The starting design was a nanobody, a single-domain antibody fragment, placed against the Veg protein of Bacillota. It sat across strands of the target and the loops beside them, mostly through its long CDR3 loop, with help from CDR2 and two framework residues. The structures and the outcomes reported here were all computed, not measured; they are best read as a prediction model's plausible guesses about binding.

Target sequence: MGEREELIRIRSALEKSVGQKVRLTAKKGRKKAVVRHGVIEETFPSIFTVKLDNTIEQLPSSSRRVSYSYTDILTKVIEIAKC

Starting design: QVQLQESGGGLVQAGGSLRLSCAASERTSSITAMGWFRQAPGREREFLAQIDRSDGTTYYAESVKDRTTISRDNAKNTVYLEMNNLNADDTGIYFCAAVVRVRGLPGLVIMYWGQGTQVTVSS

Co-folded model of the target and the binder:
């Protein structure tokens, strides 16, 4: 079935998960993965925000709030799990 | 860093239309989506419409979808918002937003906001 319907399901699940502690796994090329933990804070139509447990050194020093796209979950660039 | 320039706001009579544009000053392929929000006085910022860069898929807020169109000109890195049949409740500041991938950090995006353009609907 259509990817649009699956995106709607992903967004709906994330909207219901505000405040949920999650683990986000991002693929970086073949065989590399980056794992981050945080709490889902806010949802928007194409992205959601997460307050990470730890800062990301490549971002401005105050940046524990980051965003992820629902499309990247659909295409499995990002895997998200409750923890 | 992406800078967004909205234009086309101003005074509009009830029953009329607005036609807004938003140009992204950065020419990188890192922009994955662009969209429009608005903020009426005393209310929270409200999503209106979004268009994805990769395939042109559009999303609309249910409350405005019957009278709203978002479109794009990828060559100019510009998106447009048309909304018809305006009424006083459409008065507010209209913001462009862009979703941009962060270099070197797979899966991370940042939402950038324009300064906003005022739309005032008079009867």
């Amino acid at each position: 079935m259509g990817e649009r319907e699956e995106l709607i399901r992903i967004r709906s699940a994330l909207e219901k998960s505000v405040g949920q502690k999650v683990r986000l796994t991002a693929k970086k090329g073949r065989k590399k993965a980056v794992v981050r933990h945080g709490v889902i804070e806010e949802t928007f139509p194409s992205i959601f925000t997460v307050k990470l447990d730890n800062t990301i050194e490549q971002l401005p020093s105050s940046s524990r709030r980051v965003s992820y796209s629902y499309t990247d979950i659909l295409t499995k660039v990002i895997e998200i799990a409750k923890c | 860093q992406v800078q967004l320039q909205e234009s086309g706001g101003g005074l509009v009579q009830a029953g009329g239309s607005l036609r807004l544009s938003c140009a992204a000053s950065e020419r990188t392929s890192s922009i994955t989506a662009m969209g429009w929000f608005r903020q009426a006085p005393g209310r929270e910022r409200e999503f209106l419409a979004q268009i994805d860069r990769s395939d042109g898929t559009t999303y609309y807020a249910e409350s405005v979808k019957d009278r709203t169109t978002i479109s794009r000109d990828n060559a100019k890195n510009t998106v447009y918002l048309e909304m018809n049949n305006l009424n006083a409740d459409d008065t507010g500041i209209y913001f462009c937003a862009a979703v941009v991938r962060v270099r070197g950090l797979p899966g991370l995006v940042i939402m950038y906001w324009g300064q906003g353009t005022q739309v005032t609907v008079s009867s």

Residues are numbered sequentially along each chain. In the starting model, the binder's framework residues F37 and F47 rested on the target's F44 and P45, and Q50 in CDR2 hydrogen-bonded to the target's S46. The rest of the interface came from CDR3. There, V99 and M111 lay against the target's I47, R101 formed a salt bridge with D72, L105 covered Q58 and L59, P106 sat on K28, and L108 covered V66 and Y68. V109 touched I47, S67 and Y68, and its backbone hydrogen-bonded with the backbone of S67.

The first mutant carried P106→A, in CDR3. The change was best thought of as neutral for predicted binding, and the parent was kept. Proline had rested on the target's K28, and alanine did the same. A small nonpolar side chain was probably enough for this contact.

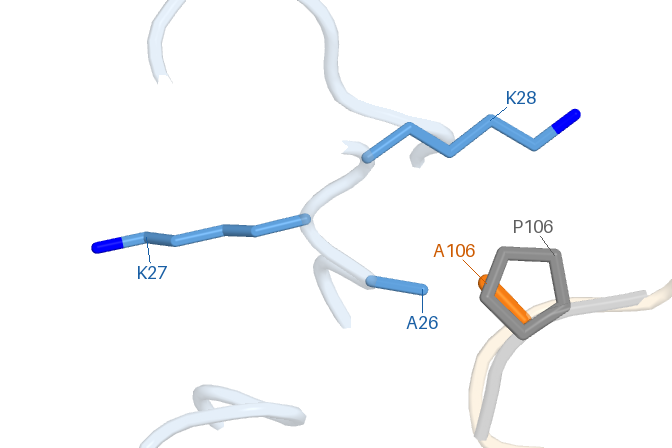
Close-up of P106→A near the target's A26, K27 and K28, with the old side chain in gray, the new one in orange and the target's residues in blue. Only one of the repeated predictions is pictured each time, with dashes for its possible hydrogen bonds; only those that persist from model to model count as bonds in the text.

The next mutant placed a different small residue at the same position, P106→S. It was flagged for a large predicted loss of affinity, and the parent stayed in place. The contact with the target's K28 could not be traced, because the model did not settle on a reliable placement for this mutant. Serine is close to alanine in size but polar, which may suit this spot less well, though the contacts do not settle the point.

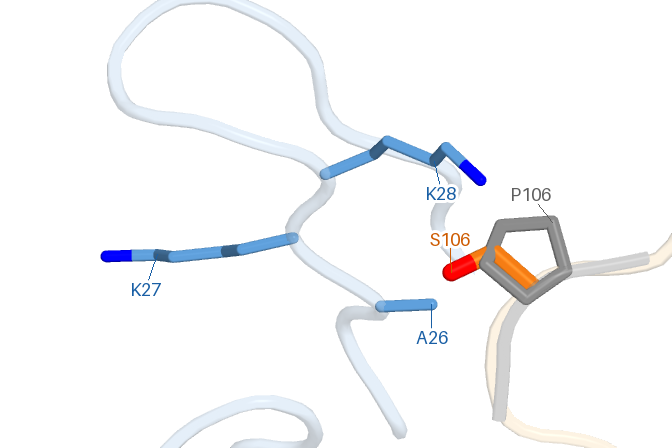
Close-up of P106→S near the target's A26, K27 and K28.

A triple mutant followed, T57→L + V99→I + G107→Q, with the first change in CDR2 and the others in CDR3. Scored against the parent, its predicted binding was judged equivalent, and it was not carried forward. L57 came only slightly near the target's R4, where T57 had made no steady contact. I99 kept V99's place against I47. G107 had only grazed its neighbors, whereas Q107 lay against A26 and I78. The added contacts brought no predicted gain, and the three changes cannot be judged separately.

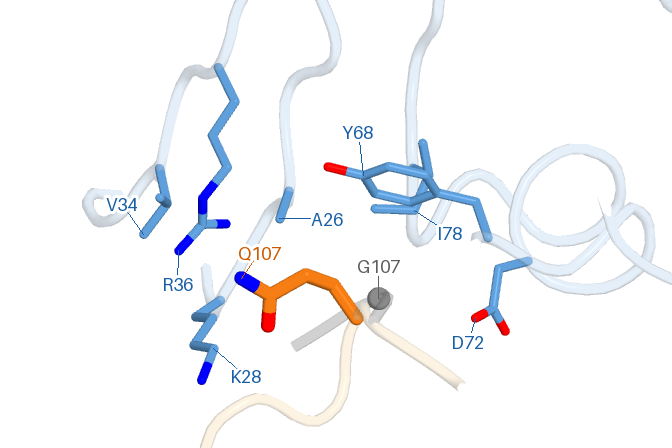
Close-up of G107→Q from the triple mutant, near the target's A26, Y68, D72 and I78.

R101→N changed the CDR3 arginine that faced the target's D72. It was best thought of as a severe downgrade to predicted binding, and the parent was retained. R101 had formed a salt bridge with D72. Asparagine carries no charge and cannot replace that bridge, which probably accounts for at least part of the loss. The mutant's own contacts were too uncertain to read.

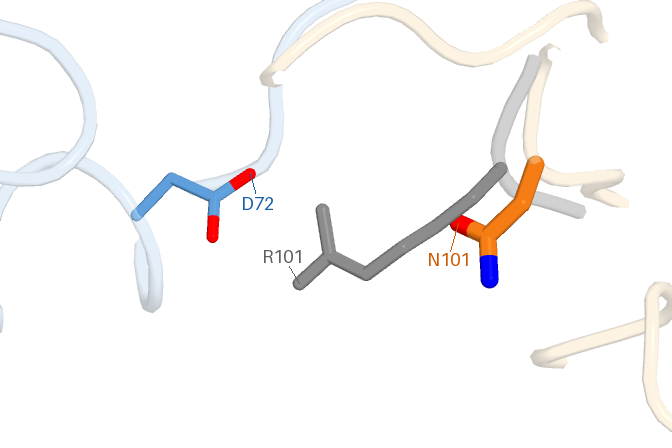
Close-up of R101→N beside the target's D72.

The next mutant combined three neighboring CDR3 changes, L105→N + P106→I + G107→W. It was flagged for a large predicted loss of affinity, so the parent did not change. In the parent, L105 covered the target's Q58 and L59, P106 sat on K28, and G107 made slight contact with several residues, including Y68, D72 and I78. No dependable placement emerged for the mutant. Replacing a nonpolar leucine with polar asparagine and putting a bulky tryptophan where glycine had been are both plausible causes, but the trial does not separate them.

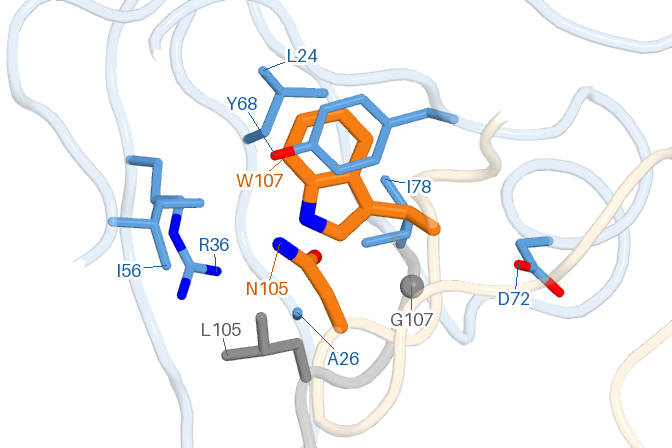
Close-up of L105→N and G107→W, with the mutant laid onto the earlier design's pose, near the target's A26, I56, Y68 and D72.

D52→E lengthened an acidic side chain in CDR2. Scored against the parent, the mutant was judged better in predicted binding, and it became the new parent. Neither D52 nor E52 made a steady contact with the target, so the contacts do not explain the gain. The change kept the negative charge and added only length.

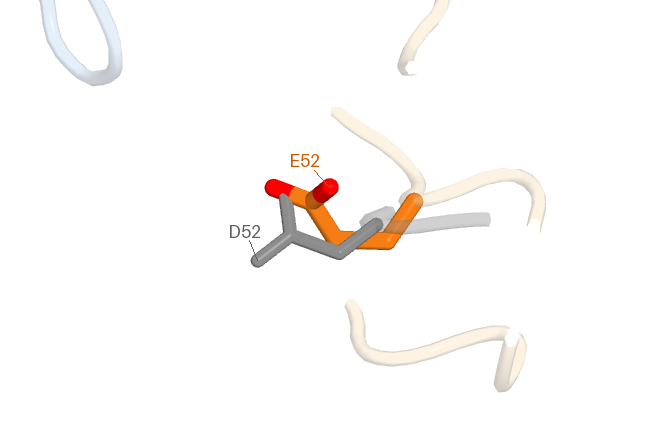
Close-up of D52→E, where no target residue lies close enough to be drawn.

On this new parent, R101→K + L108→F + M111→V altered three CDR3 positions together. The combination was best thought of as a downgrade to predicted binding, and the parent was kept. The binder now sat differently on the target. K101 had no steady partner in place of R101's salt bridge with D72. F108 left V66 and Y68 for a different nonpolar group, I10, A13, L14, I73 and I80, and V111 came only slightly near A81, whereas M111 had covered F44 and I47. Because the whole pose moved, no single change can be blamed.

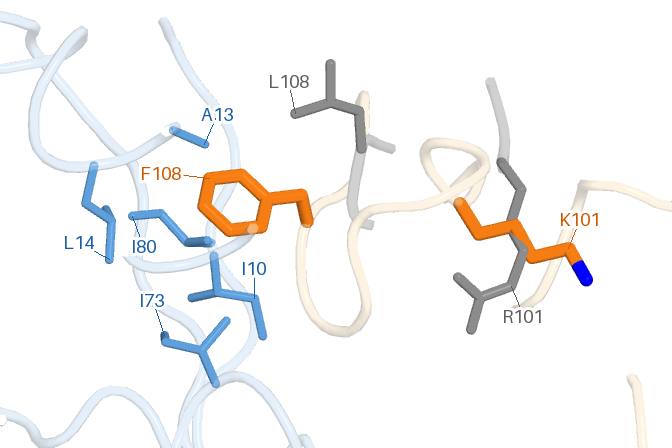
Close-up of R101→K and L108→F, with the old binder laid onto the new pose, near the target's I10, L14, I73 and I80.

L108→K changed the CDR3 leucine alone. It was flagged for a large predicted loss of affinity, and the parent remained as it was. L108 had lain against the target's V66 and Y68, while the lysine mutant gave no trustworthy placement. A charged side chain is probably a poor replacement for a nonpolar one on this largely nonpolar patch.

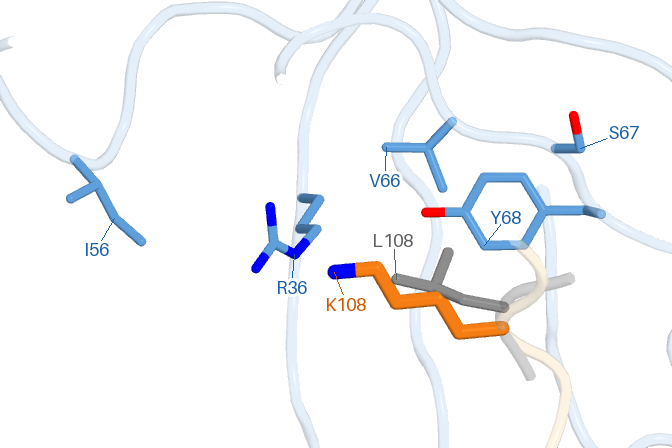
Close-up of L108→K near the target's R36, V66, S67 and Y68.

G107→A added a single methyl group in CDR3. Scored against the parent, the mutant was judged worse in predicted binding, and it was set aside. G107 had only skimmed target residues such as Y68, D72 and I78. A107 made firmer contact with Y68 and I78, and the binder's P106 gained contact with A26. More contact therefore came with a poorer prediction, and the contacts do not show why.

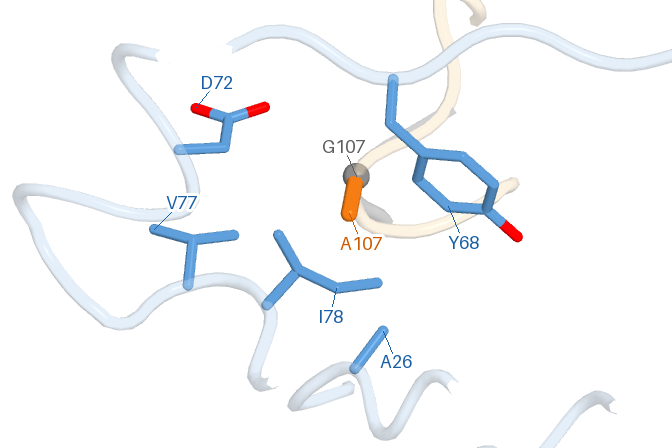
Close-up of G107→A near the target's Y68, D72, V77 and I78.

The next mutant joined R101→Y + P106→F + L108→I, all in CDR3. It was best thought of as a severe downgrade to predicted binding, and the parent was retained. The parent's R101 bridged to D72, its P106 rested on K27 and K28, and its L108 covered V66 and Y68. None of these contacts could be followed reliably in the mutant. Tyrosine cannot supply arginine's positive charge opposite D72, which may have contributed, but the other two changes remain possible causes.

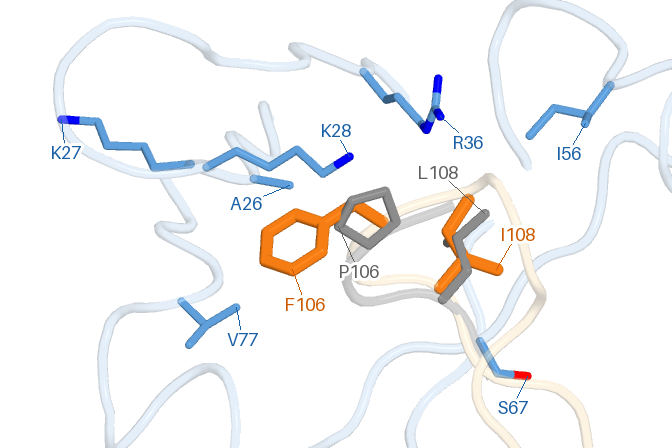
Close-up of P106→F and L108→I near the target's K27, K28, R36 and I56.

Q50→S shortened a polar side chain in CDR2. It was flagged for a predicted loss of affinity, and the parent was kept. Q50 had hydrogen-bonded to the target's S46, whereas S50 only brushed that residue. Serine is still polar but is probably too short to keep the bond.

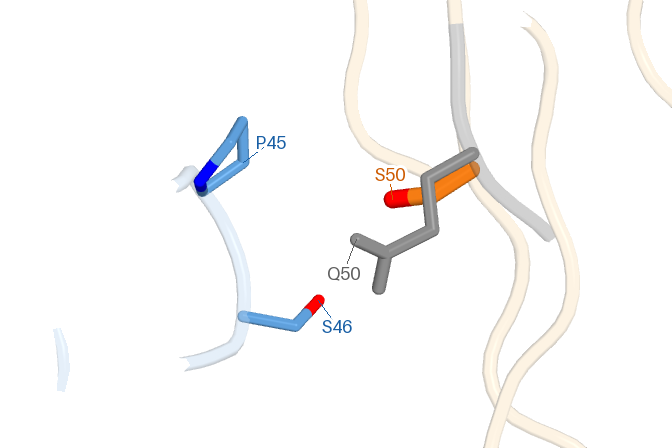
Close-up of Q50→S near the target's P45 and S46.

V109→G removed a CDR3 side chain altogether. Scored against the parent, the mutant was judged far better in predicted binding, and it became the new parent. V109's contacts with the target's I47, S67 and Y68 disappeared, but the backbone-to-backbone hydrogen bond with S67 remained, and the backbone of G109 made a further hydrogen bond to S67. Elsewhere, the binder's E52 now hydrogen-bonded to S46 and its Y59 lay against P45 and S46, while L105 lost L59 and L108 lost Y68. The backbone probably matters more here than a side chain, and glycine, having none, may let it sit more favorably.

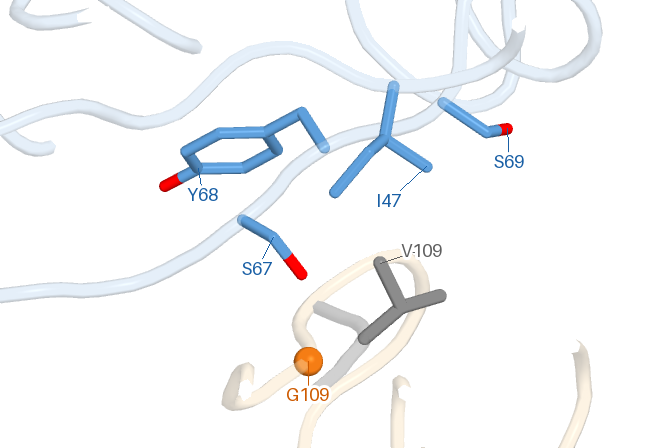
Close-up of V109→G near the target's I47, S67, Y68 and S69.

On that parent, Y59→V + L108→Y + M111→L combined one CDR2 change with two in CDR3. The combination was best thought of as an upgrade to predicted binding, and it became the new parent. V59 lost Y59's contacts with P45 and S46. Y108 hydrogen-bonded to R36 and Y68 and lay against R36, V66, Y68 and I78, a broader set than L108's R36 and V66. L111 covered both F44 and I47, where M111 had reached only F44. The binder's V102 gained Q58, while E52 lost S46, V99 lost I47 and P106 lost K28. Tyrosine's aromatic ring and polar hydroxyl plausibly suit this mixed patch, but the gain belongs to the three changes together.

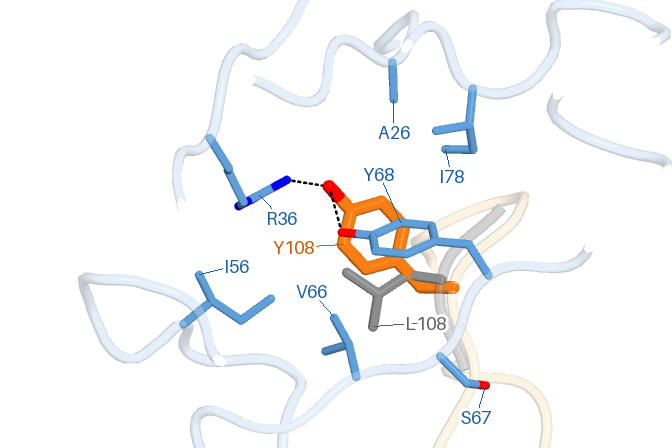
Close-up of L108→Y near the target's R36, V66, Y68 and I78.

Y108→K then tested that tyrosine on its own. The mutant was flagged for a large predicted loss of affinity, and the parent stayed in place. Y108 had combined hydrogen bonds to R36 and Y68 with broad contact over V66 and I78. Lysine has no aromatic ring and brings a positive charge close to the positively charged R36, a likely mismatch. Its placement was too uncertain to show what replaced the lost contacts.

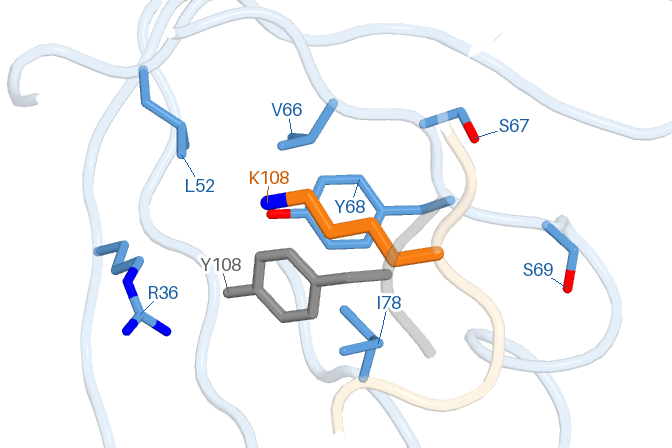
Close-up of Y108→K, with the mutant laid onto the earlier design's pose, near the target's R36, V66, Y68 and I78.

G107→K put a long, charged side chain at the CDR3 glycine. Scored against the parent, the mutant was judged far worse in predicted binding, and the parent was kept. G107 had only lightly touched S67, Y68, D72, V77 and I78. Lysine could in principle attract the acidic D72, yet no reliable contact appeared. Its bulk and charge probably fit poorly beside V77 and I78.

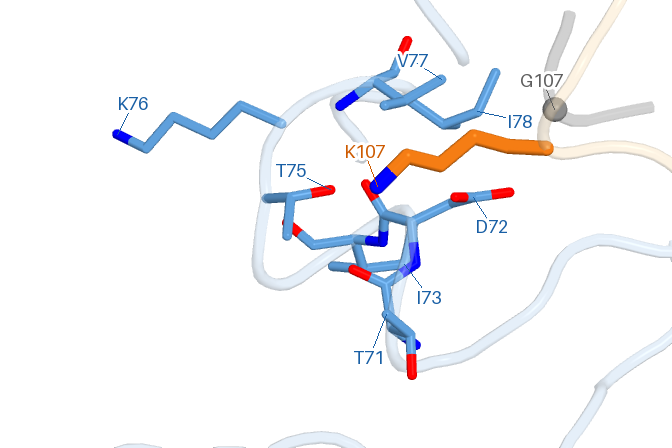
Close-up of G107→K, with the mutant laid onto the earlier design's pose, near the target's D72, I73, V77 and I78.

G109→K restored a side chain at the position where valine had become glycine. It was best thought of as a severe downgrade to predicted binding, and the parent was retained. G109 had bonded to the target's S67 through its backbone alone, and those bonds could not be confirmed in the mutant. A long, charged side chain probably disturbs this close backbone contact.

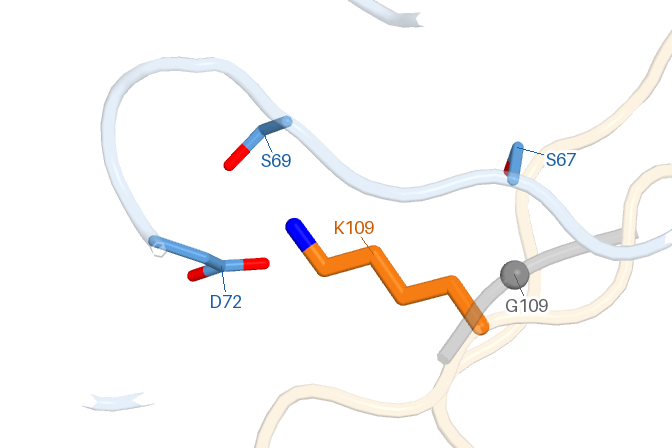
Close-up of G109→K near the target's S67, S69 and D72.

G107→R placed arginine at the same glycine that had been changed to lysine. It was flagged for a large predicted loss of affinity, and the parent was not replaced. G107's light contacts with residues such as D72, V77 and I78 gave way to no dependable arrangement. As with lysine, a positive charge near D72 was evidently not enough, and the size of the side chain is a likely obstacle.

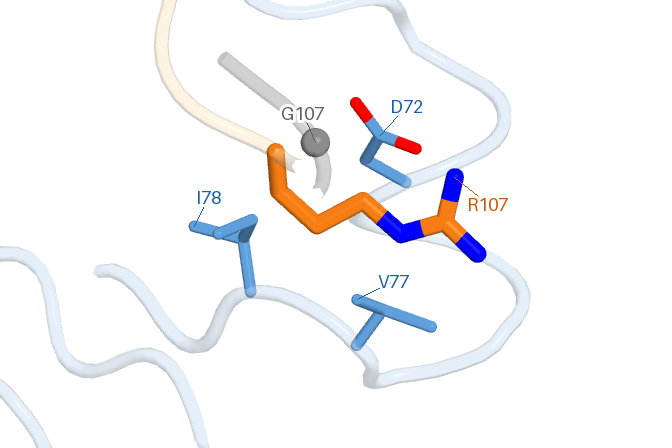
Close-up of G107→R near the target's D72, V77 and I78.

The best design overall was therefore the Y59→V + L108→Y + M111→L mutant, which also carried D52→E and V109→G from earlier steps. Its predicted binding was far better than that of the starting design.

Best design: QVQLQESGGGLVQAGGSLRLSCAASERTSSITAMGWFRQAPGREREFLAQIERSDGTTVYAESVKDRTTISRDNAKNTVYLEMNNLNADDTGIYFCAAVVRVRGLPGYGILYWGQGTQVTVSS

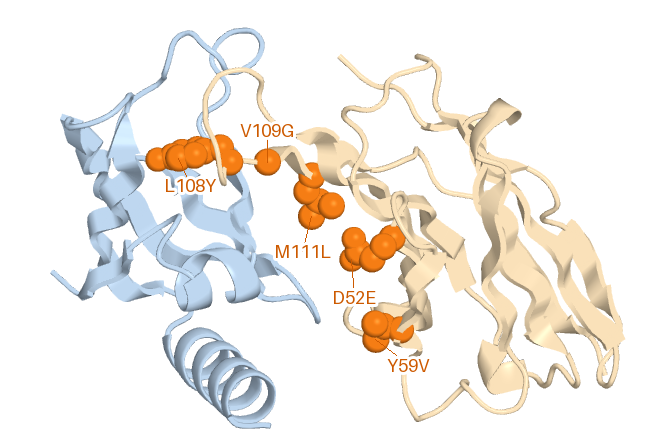
The whole complex of the best design, with the target in pale blue, the binder in pale orange and the side chains that differ from the start shown as orange spheres.

In this model, the predictions favor a binder that covers the target's F44–S46 loop and I47 while holding the strand around S67. The framework residues F37, F47 and W113 lay against F44 and P45, and R45 formed a salt bridge with E42. V102, L105 and I110 covered Q58, L59 and P60. Apart from L105, which was changed only in company, these positions were never altered, so their value is inferred from contacts alone.

Position 108 favors a side chain that can cover V66, Y68 and I78 and also offer polarity to R36 and Y68. Tyrosine did both, although it arrived with two other changes. Lysine was predicted to be far worse there in place of either leucine or tyrosine. Position 109 favors glycine, with the backbone bonding to S67; valine was weaker in prediction and lysine far worse. Position 111 appears to suit a nonpolar side chain against F44 and I47, but leucine's own contribution was not isolated.

At position 107, glycine is the safest choice. Alanine was predicted to be worse, and lysine and arginine far worse; glutamine was tolerated only alongside two other changes. Position 50 favors glutamine, long enough to hydrogen-bond with S46, over serine. Position 52 favors glutamate over aspartate, for reasons the contacts leave open. Position 106 accepted alanine as readily as proline, but not serine.

Arginine is favored at position 101, since asparagine was predicted to be far worse in the starting design. Its salt bridge with D72 is not among the best design's listed contacts, however, so its role there is less certain. Above all, the predictions advise against long, positively charged side chains at positions 107, 108 and 109, and against assuming that more contact means better binding.